# Side-chain substitutions in a minibinder against an acyl-CoA thioesterase

A tyrosine marks one end of the binding strand on this acyl-CoA thioesterase from an unclassified Sediminibacterium. All structures and outcomes described here are computed predictions, not measurements.

Target: MNRIKINLPEHFSFSTHLQIRVTDLNYGGHVGNDTVLSLLQEARQQFLQSRGYAELQVESYGLIMADAMVEYKKEMNHLDQIKIEIVATDFDKMGFDLYYKVTIQKNGEEILAVRAKTGMMLFDYQIGKKVSMTDKIIAVLH

Starting minibinder: SDFWISIIVDNDPDGDSSAIVPVNKDVPPEEFKALAASVRKQFGVKRVIIGIVKSEDEIEYIEIPS

Here is the predicted structure of the unmutated complex.
Amino acid sequence: MNRIKINLPEHFSFSTHLQIRVTDLNYGGHVGNDTVLSLLQEARQQFLQSRGYAELQVESYGLIMADAMVEYKKEMNHLDQIKIEIVATDFDKMGFDLYYKVTIQKNGEEILAVRAKTGMMLFDYQIGKKVSMTDKIIAVLH
Amino acid sequence: SDFWISIIVDNDPDGDSSAIVPVNKDVPPEEFKALAASVRKQFGVKRVIIGIVKSEDEIEYIEIPS
Repeated sequence: MNRIKINLPEHFSFSTHLQIRVTDLNYGGHVGNDTVLSLLQEARQQFLQSRGYAELQVESYGLIMADAMVEYKKEMNHLDQIKIEIVATDFDKMGFDLYYKVTIQKNGEEILAVRAKTGMMLFDYQIGKKVSMTDKIIAVLH
Repeated sequence: SDFWISIIVDNDPDGDSSAIVPVNKDVPPEEFKALAASVRKQFGVKRVIIGIVKSEDEIEYIEIPS
């Protein structure tokens, strides 16, 4: 537990670009840990929407988040242009992982800022139970 | 390494849901309240317990009140 190291997949199937706003900064003048989680949440929403889904609308089901890991490599600052890349992988009976790569776009280069992973579970909110993934859902998220 | 955070949801069917949030010791304590609020919102939990990992065998647990 002393060390978290996230091994990112080599390929990502979705990307989005965001700019760090002044409201994203903490009192120390850089992006705080809570804001990183919010940036990942925004990117996750966009990924799901690109697949015709939403967090509460995956076919007749929704998603719950069972766990997360976040590794901070570089501070993000006001007006930074960032790219967040996402891929869904490690599909099993009840869910999958989302991997996130956050890079700062600066001077034609990409600087790794954050690696992250969220464990997602398929959930039937009408009956309050986890449910099995289907081949359709896996294919759409893949 | 730099900063890291882990979030583990503990859904208790007989009680309130909670999250344990191990962090390395370099995460600034002044960020804990905002971090806990974000975890409550995104993971849908009532209780947040931050575990400050001081060494391989030493973790200090702090519950962050809502």

The binder's first strand pairs with the target's backbone at Tyr72, Val70, Ala68 and Ala66, while its first helix lies against target Asn33, Asp34, Leu37 and Gln41. Each candidate modifies the working design, the best so far, and is compared with it.

## 1. V9L/Q42I

Binder Val9 pairs with target Ala66, and helical Gln42 hydrogen-bonds to target Gln41 and the Leu37 backbone. With both substitutions, predicted binding goes down sharply. No reliable complex emerges. Isoleucine cannot form glutamine's side-chain bonds, but either change could be responsible.

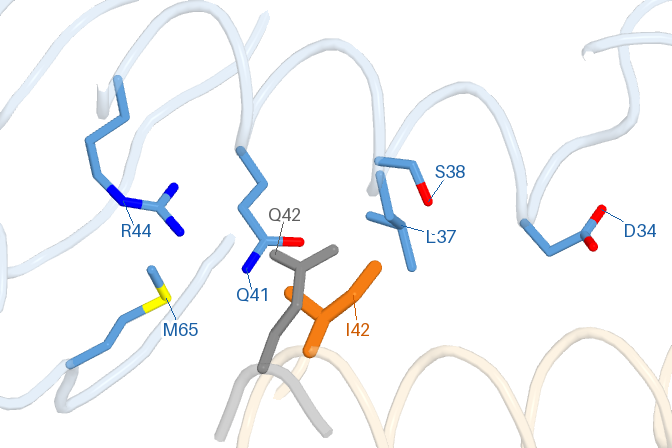
Q42I near target Leu37 and Gln41, with the old side chain gray, the new one orange and target residues blue. Throughout, dashed lines are the polar contacts of just the one model drawn; the text follows the consensus of the predictions, so the two can differ.

## 2. L35N/V39L

In the binder's helix, Leu35 and Val39 only graze target Leu37, with Leu35 also near Asp34. The candidate's modelled binding is judged far worse. Its placement is uncertain, and such faint original contacts do not explain the loss.

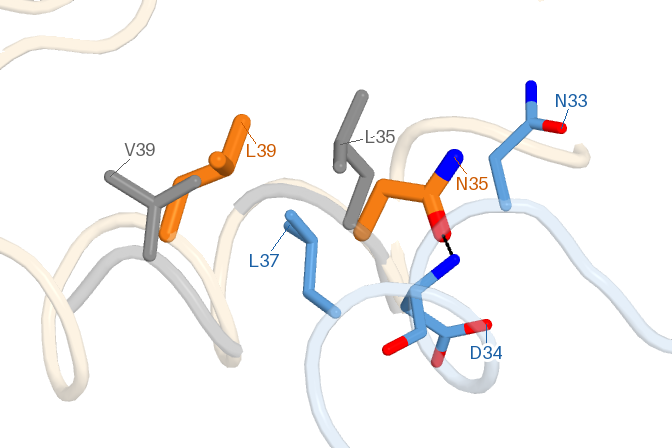
L35N/V39L beside target Asn33, Asp34 and Leu37.

## 3. F3L/I7M

On the binder's strand, Phe3 rests against target Tyr72, and Ile7 against Leu37 and Ala68. Predicted affinity falls steeply. No dependable pose results, perhaps because losing an aromatic ring or a β-branched side chain weakens the strand pairing.

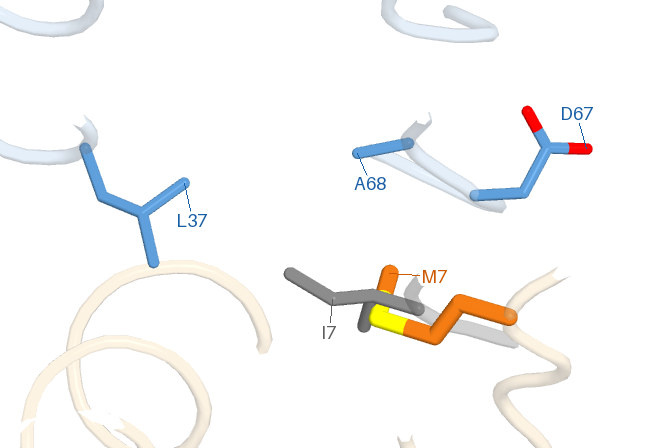
I7M, laid onto the earlier design's pose, near target Leu37 and Ala68.

## 4. F43Y/E56H

The binder's helical Phe43 covers target Met65, Asp67 and Ala68, whereas loop residue Glu56 has no lasting contact. These substitutions greatly reduce expected binding. The docking is unresolved; the added hydroxyl may suit this patch poorly, though its effect is not isolated.

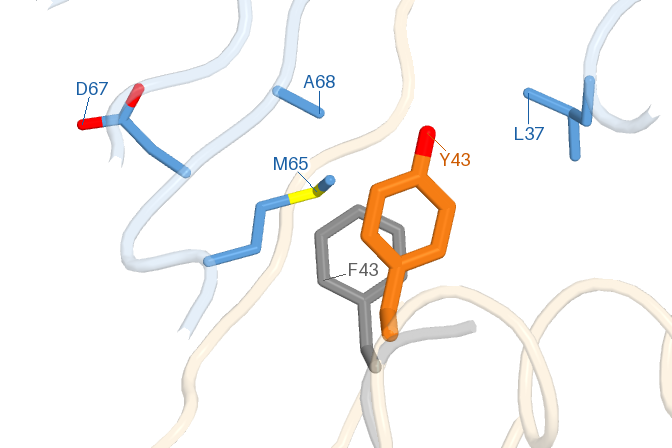
F43Y near target Met65, Asp67 and Ala68.

## 5. S38D/E56K

Binder Ser38 sits on the helix against target Asp34, and Glu56 lacks a steady partner. Computed binding is judged much poorer. The complex is again uncertain, with repulsion between the two aspartates a plausible contributor.

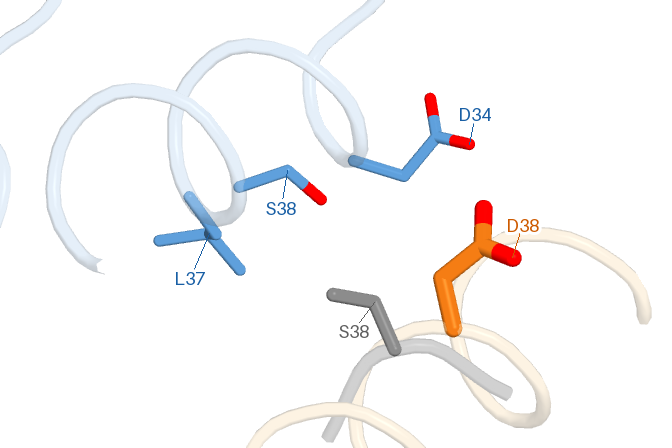
S38D beside target Asp34, Leu37 and Ser38.

## 6. D2E

Near the start of the binder's strand, Asp2 forms a salt bridge with target Lys73. Predicted affinity rises, and the candidate becomes the working design. Glutamate keeps the charge with longer reach, yet here it only brushes target Tyr72, so contacts leave the gain unexplained.

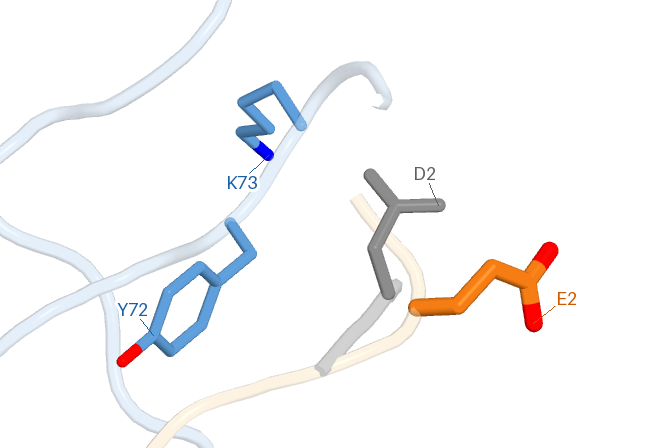
D2E near target Tyr72 and Lys73.

## 7. S6Y/P22Y

Binder Ser6 lightly touches target Ala68 and Met69, while Pro22, on the second strand, now has no stable contact. Modelled binding goes up, and both substitutions are kept. Tyr6 lies against target Met69, Tyr22 finds no regular partner, and binder Glu31 loses its bonds to target Asn33. Aromatic packing against methionine may help, although neither substitution is tested alone.

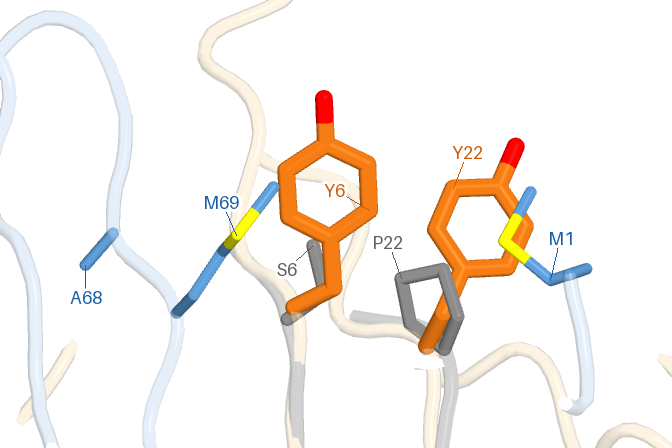
S6Y/P22Y with target Met1, Ala68 and Met69.

## 8. I7S/Q42T

Binder Ile7 pairs with target Ala68, and Gln42 bonds to target Leu37, Gln41 and Arg44. Predicted binding is judged far worse. No credible arrangement is found. Serine offers little nonpolar surface and threonine little reach, so either could loosen the interface.

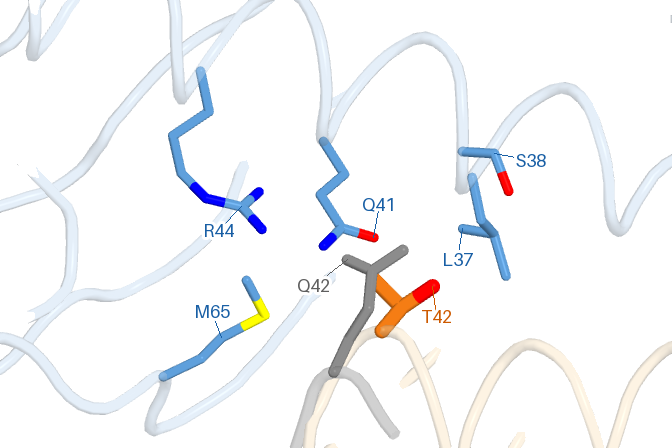
Q42T near target Leu37, Gln41 and Arg44.

## 9. I7F/L35E

Binder Ile7 nestles against target Ala68, while Leu35 skims target Asn33, Asp34 and Leu37. Expected affinity drops sharply. The binder shifts: Phe7 only grazes target Ala66 and Asp67, and Phe3 loses its pairing with target Tyr72. The ring may fit poorly, or Glu35 may be repelled by target Asp34.

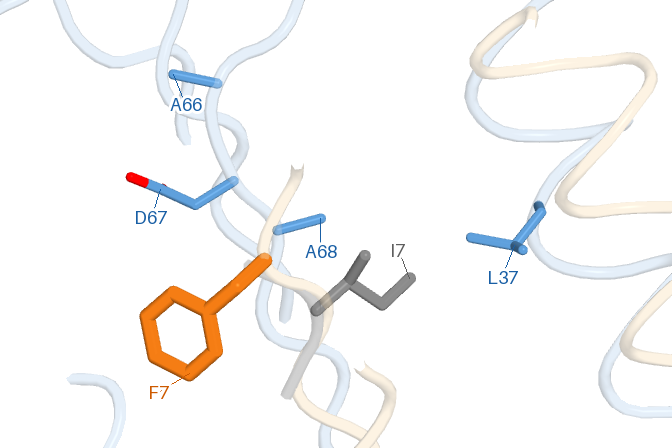
I7F near target Ala66, Asp67 and Ala68.

## 10. F43M

Binder Phe43 currently contacts target Met65 and Asp67. With methionine, predicted binding stays about the same, and the substitution is not adopted. Met43 reaches both residues, suggesting that a flexible nonpolar chain can replace the ring.

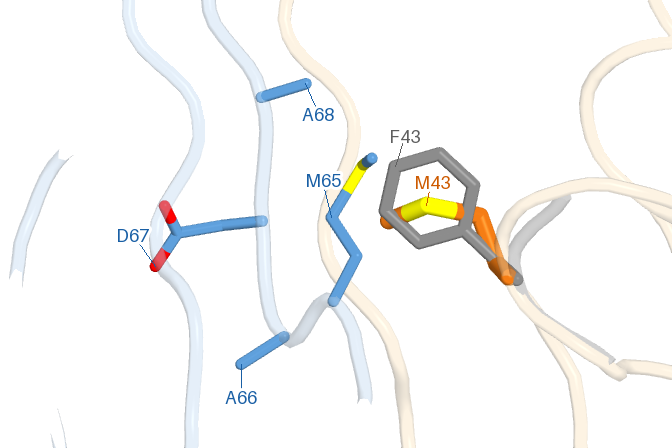
F43M against target Met65 and Asp67.

## 11. E2L/E31D

In this comparison, binder Glu2 forms a salt bridge with target Lys73 but lies near the like-charged Glu71; helical Glu31 grazes target Asn26 and Asn33. Modelled binding is judged equivalent, leaving the working design unchanged. Leu2 pairs with the target's Tyr72 backbone and touches Lys73, Lys74 and Glu75, while Asp31 bonds to both asparagines. These contacts may offset the lost salt bridge.

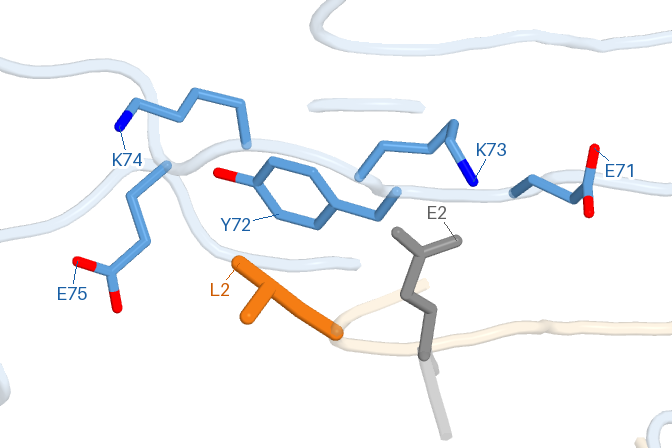
E2L alongside target Glu71 through Glu75.

## 12. S38D

Binder Ser38, lying against target Asp34, is now substituted alone. Predicted affinity falls. Asp38 gains a hydrogen bond to the target's own Ser38, but this probably fails to repay placing a negative charge near target Asp34, consistent with candidate 5.

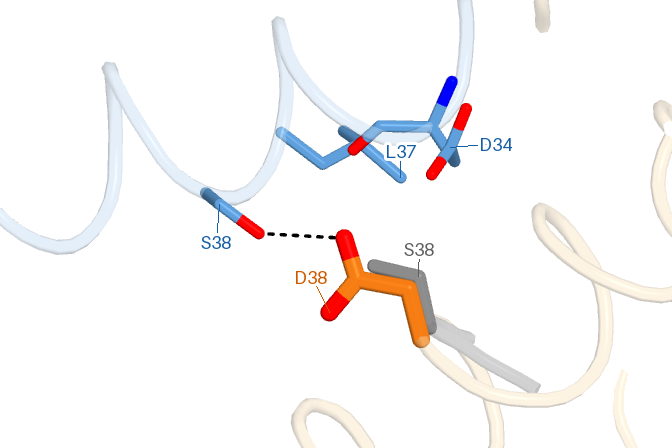
S38D with target Asp34 and Ser38.

## 13. Y22E/E56L

Binder Tyr22 has no persistent contact, and Glu56 just reaches target Asn2. Computed binding goes down. Glu22 gains a salt bridge with target Arg3 and Leu56 meets target Met1, while binder Ile5 trades target Val70 and Tyr72 for Asn33. The cause is unclear, since a similar trade accompanies the neutral candidates 10 and 11.

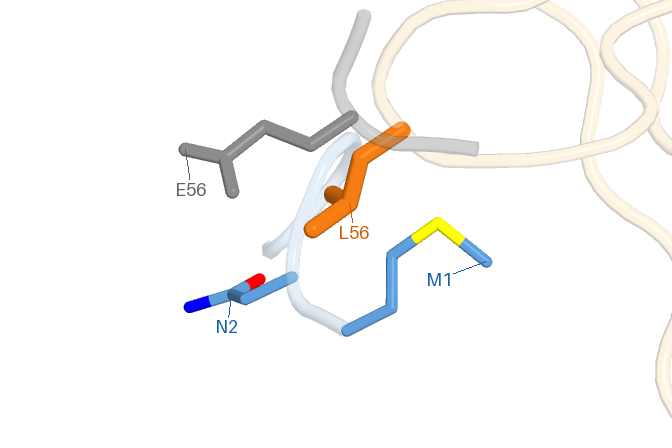
E56L near target Met1 and Asn2.

## 14. I5L/D26N

Binder Ile5 pairs with target Val70 and also contacts Tyr72; Asp26 occupies a loop without steady contacts. Predicted binding is judged better, and both substitutions enter the working design. Leu5 keeps the pairing and touches target Asn33 and Val70, while binder Glu31 regains its bonds to Asn33. Leucine may fit better between the target's strand and helix, though removing a charge at position 26 could also contribute.

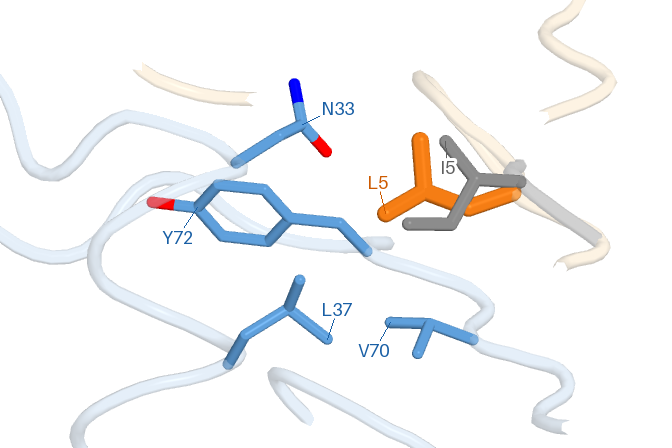
I5L among target Asn33, Val70 and Tyr72.

## 15. Q42L

Binder Gln42 hydrogen-bonds to target Gln41, Arg44 and the Leu37 backbone. Expected affinity stays roughly level, and glutamine is retained. Leu42 still presses against target Leu37 and Gln41 without those bonds. Shape may therefore matter more than polarity, which would fit the losses in candidates carrying β-branched isoleucine or threonine here.

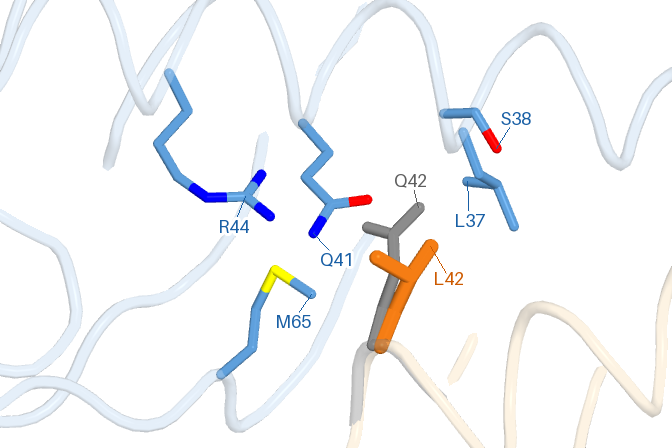
Q42L near target Leu37, Gln41 and Arg44.

## 16. F3Y/E31L

Binder Phe3 contacts target Asn33 and Tyr72, while Glu31 touches target Gly32 and bonds to Asn33, close to the like-charged Asp34. Predicted binding goes down substantially. Tyr3 keeps Tyr72 but loses Asn33, and Leu31 only skims target Asn26 and Asn33. Disengagement from Asn33 is a likely cause, to which both substitutions may contribute.

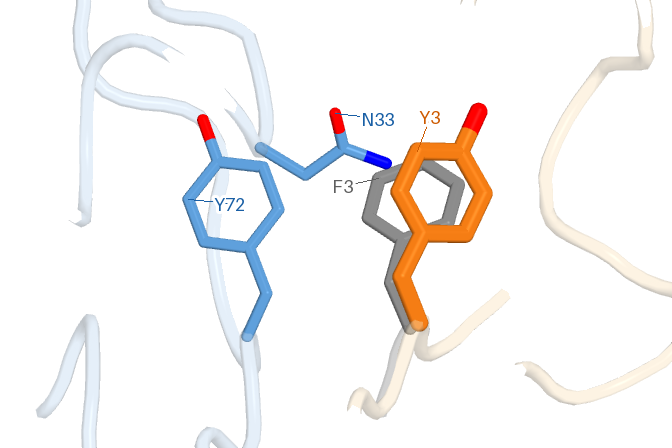
F3Y near target Asn33 and Tyr72.

## 17. V27I/A34G

Binder loop residue Val27 grazes target Asn33, and helical Ala34 rests on target Asp34. Modelled binding is judged worse. Ile27 remains peripheral, Gly34 scarcely reaches Asp34, and binder Leu5 and Leu35 lose their packing with target Asn33. Glycine removes a methyl group and tends to destabilize helices, making it the likelier, though unproven, cause.

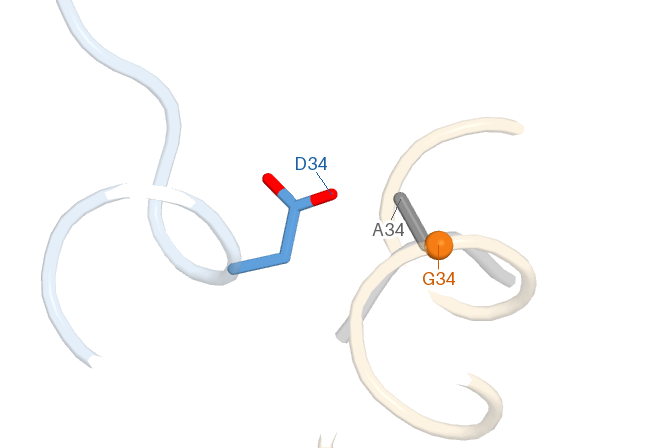
A34G beside target Asp34.

## The final design and the target's preferences

Candidate 14 is the best overall, carrying D2E/I5L/S6Y/P22Y/D26N. It is predicted to bind far better than the starting design, with a confidently modelled interface.

Final sequence: SEFWLYIIVDNDPDGDSSAIVYVNKNVPPEEFKALAASVRKQFGVKRVIIGIVKSEDEIEYIEIPS

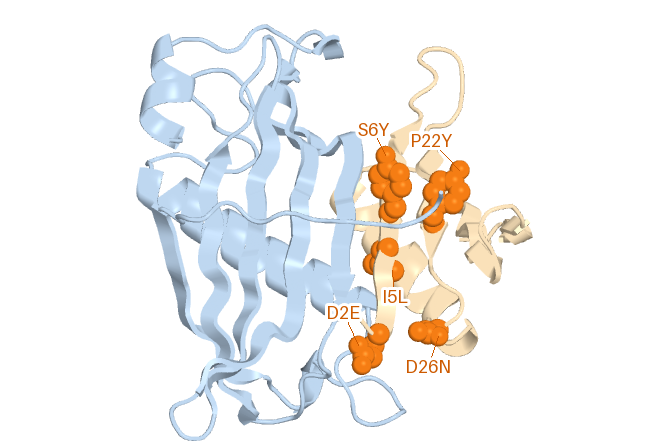
The final complex, with the target pale blue, the binder pale orange and side chains that differ from the start as orange spheres.

The predictions favor a binder strand paired with the target from Ala66 to Tyr72 and lined with nonpolar side chains: Phe3 at Tyr72, Leu5 at Val70, Tyr6 over Met69, Ile7 at Leu37 and Ala68, and Val9 at Ala66. Glutamate is preferred to aspartate at binder position 2, although a salt bridge there appears dispensable.

On the binder's helix, they favor a hydrogen-bond acceptor at position 31 for target Asn33, and small, uncharged Ala34 and Ser38 against target Asp34. Position 42 accepts glutamine or leucine, and position 43 phenylalanine or methionine.

The clearest substitution to avoid is aspartate at binder position 38. Replacing Phe3, Ile7 or Leu35, or introducing β-branching at 42, tyrosine at 43 or glycine at 34, also accompanies weaker predicted binding, though this evidence comes only from paired substitutions.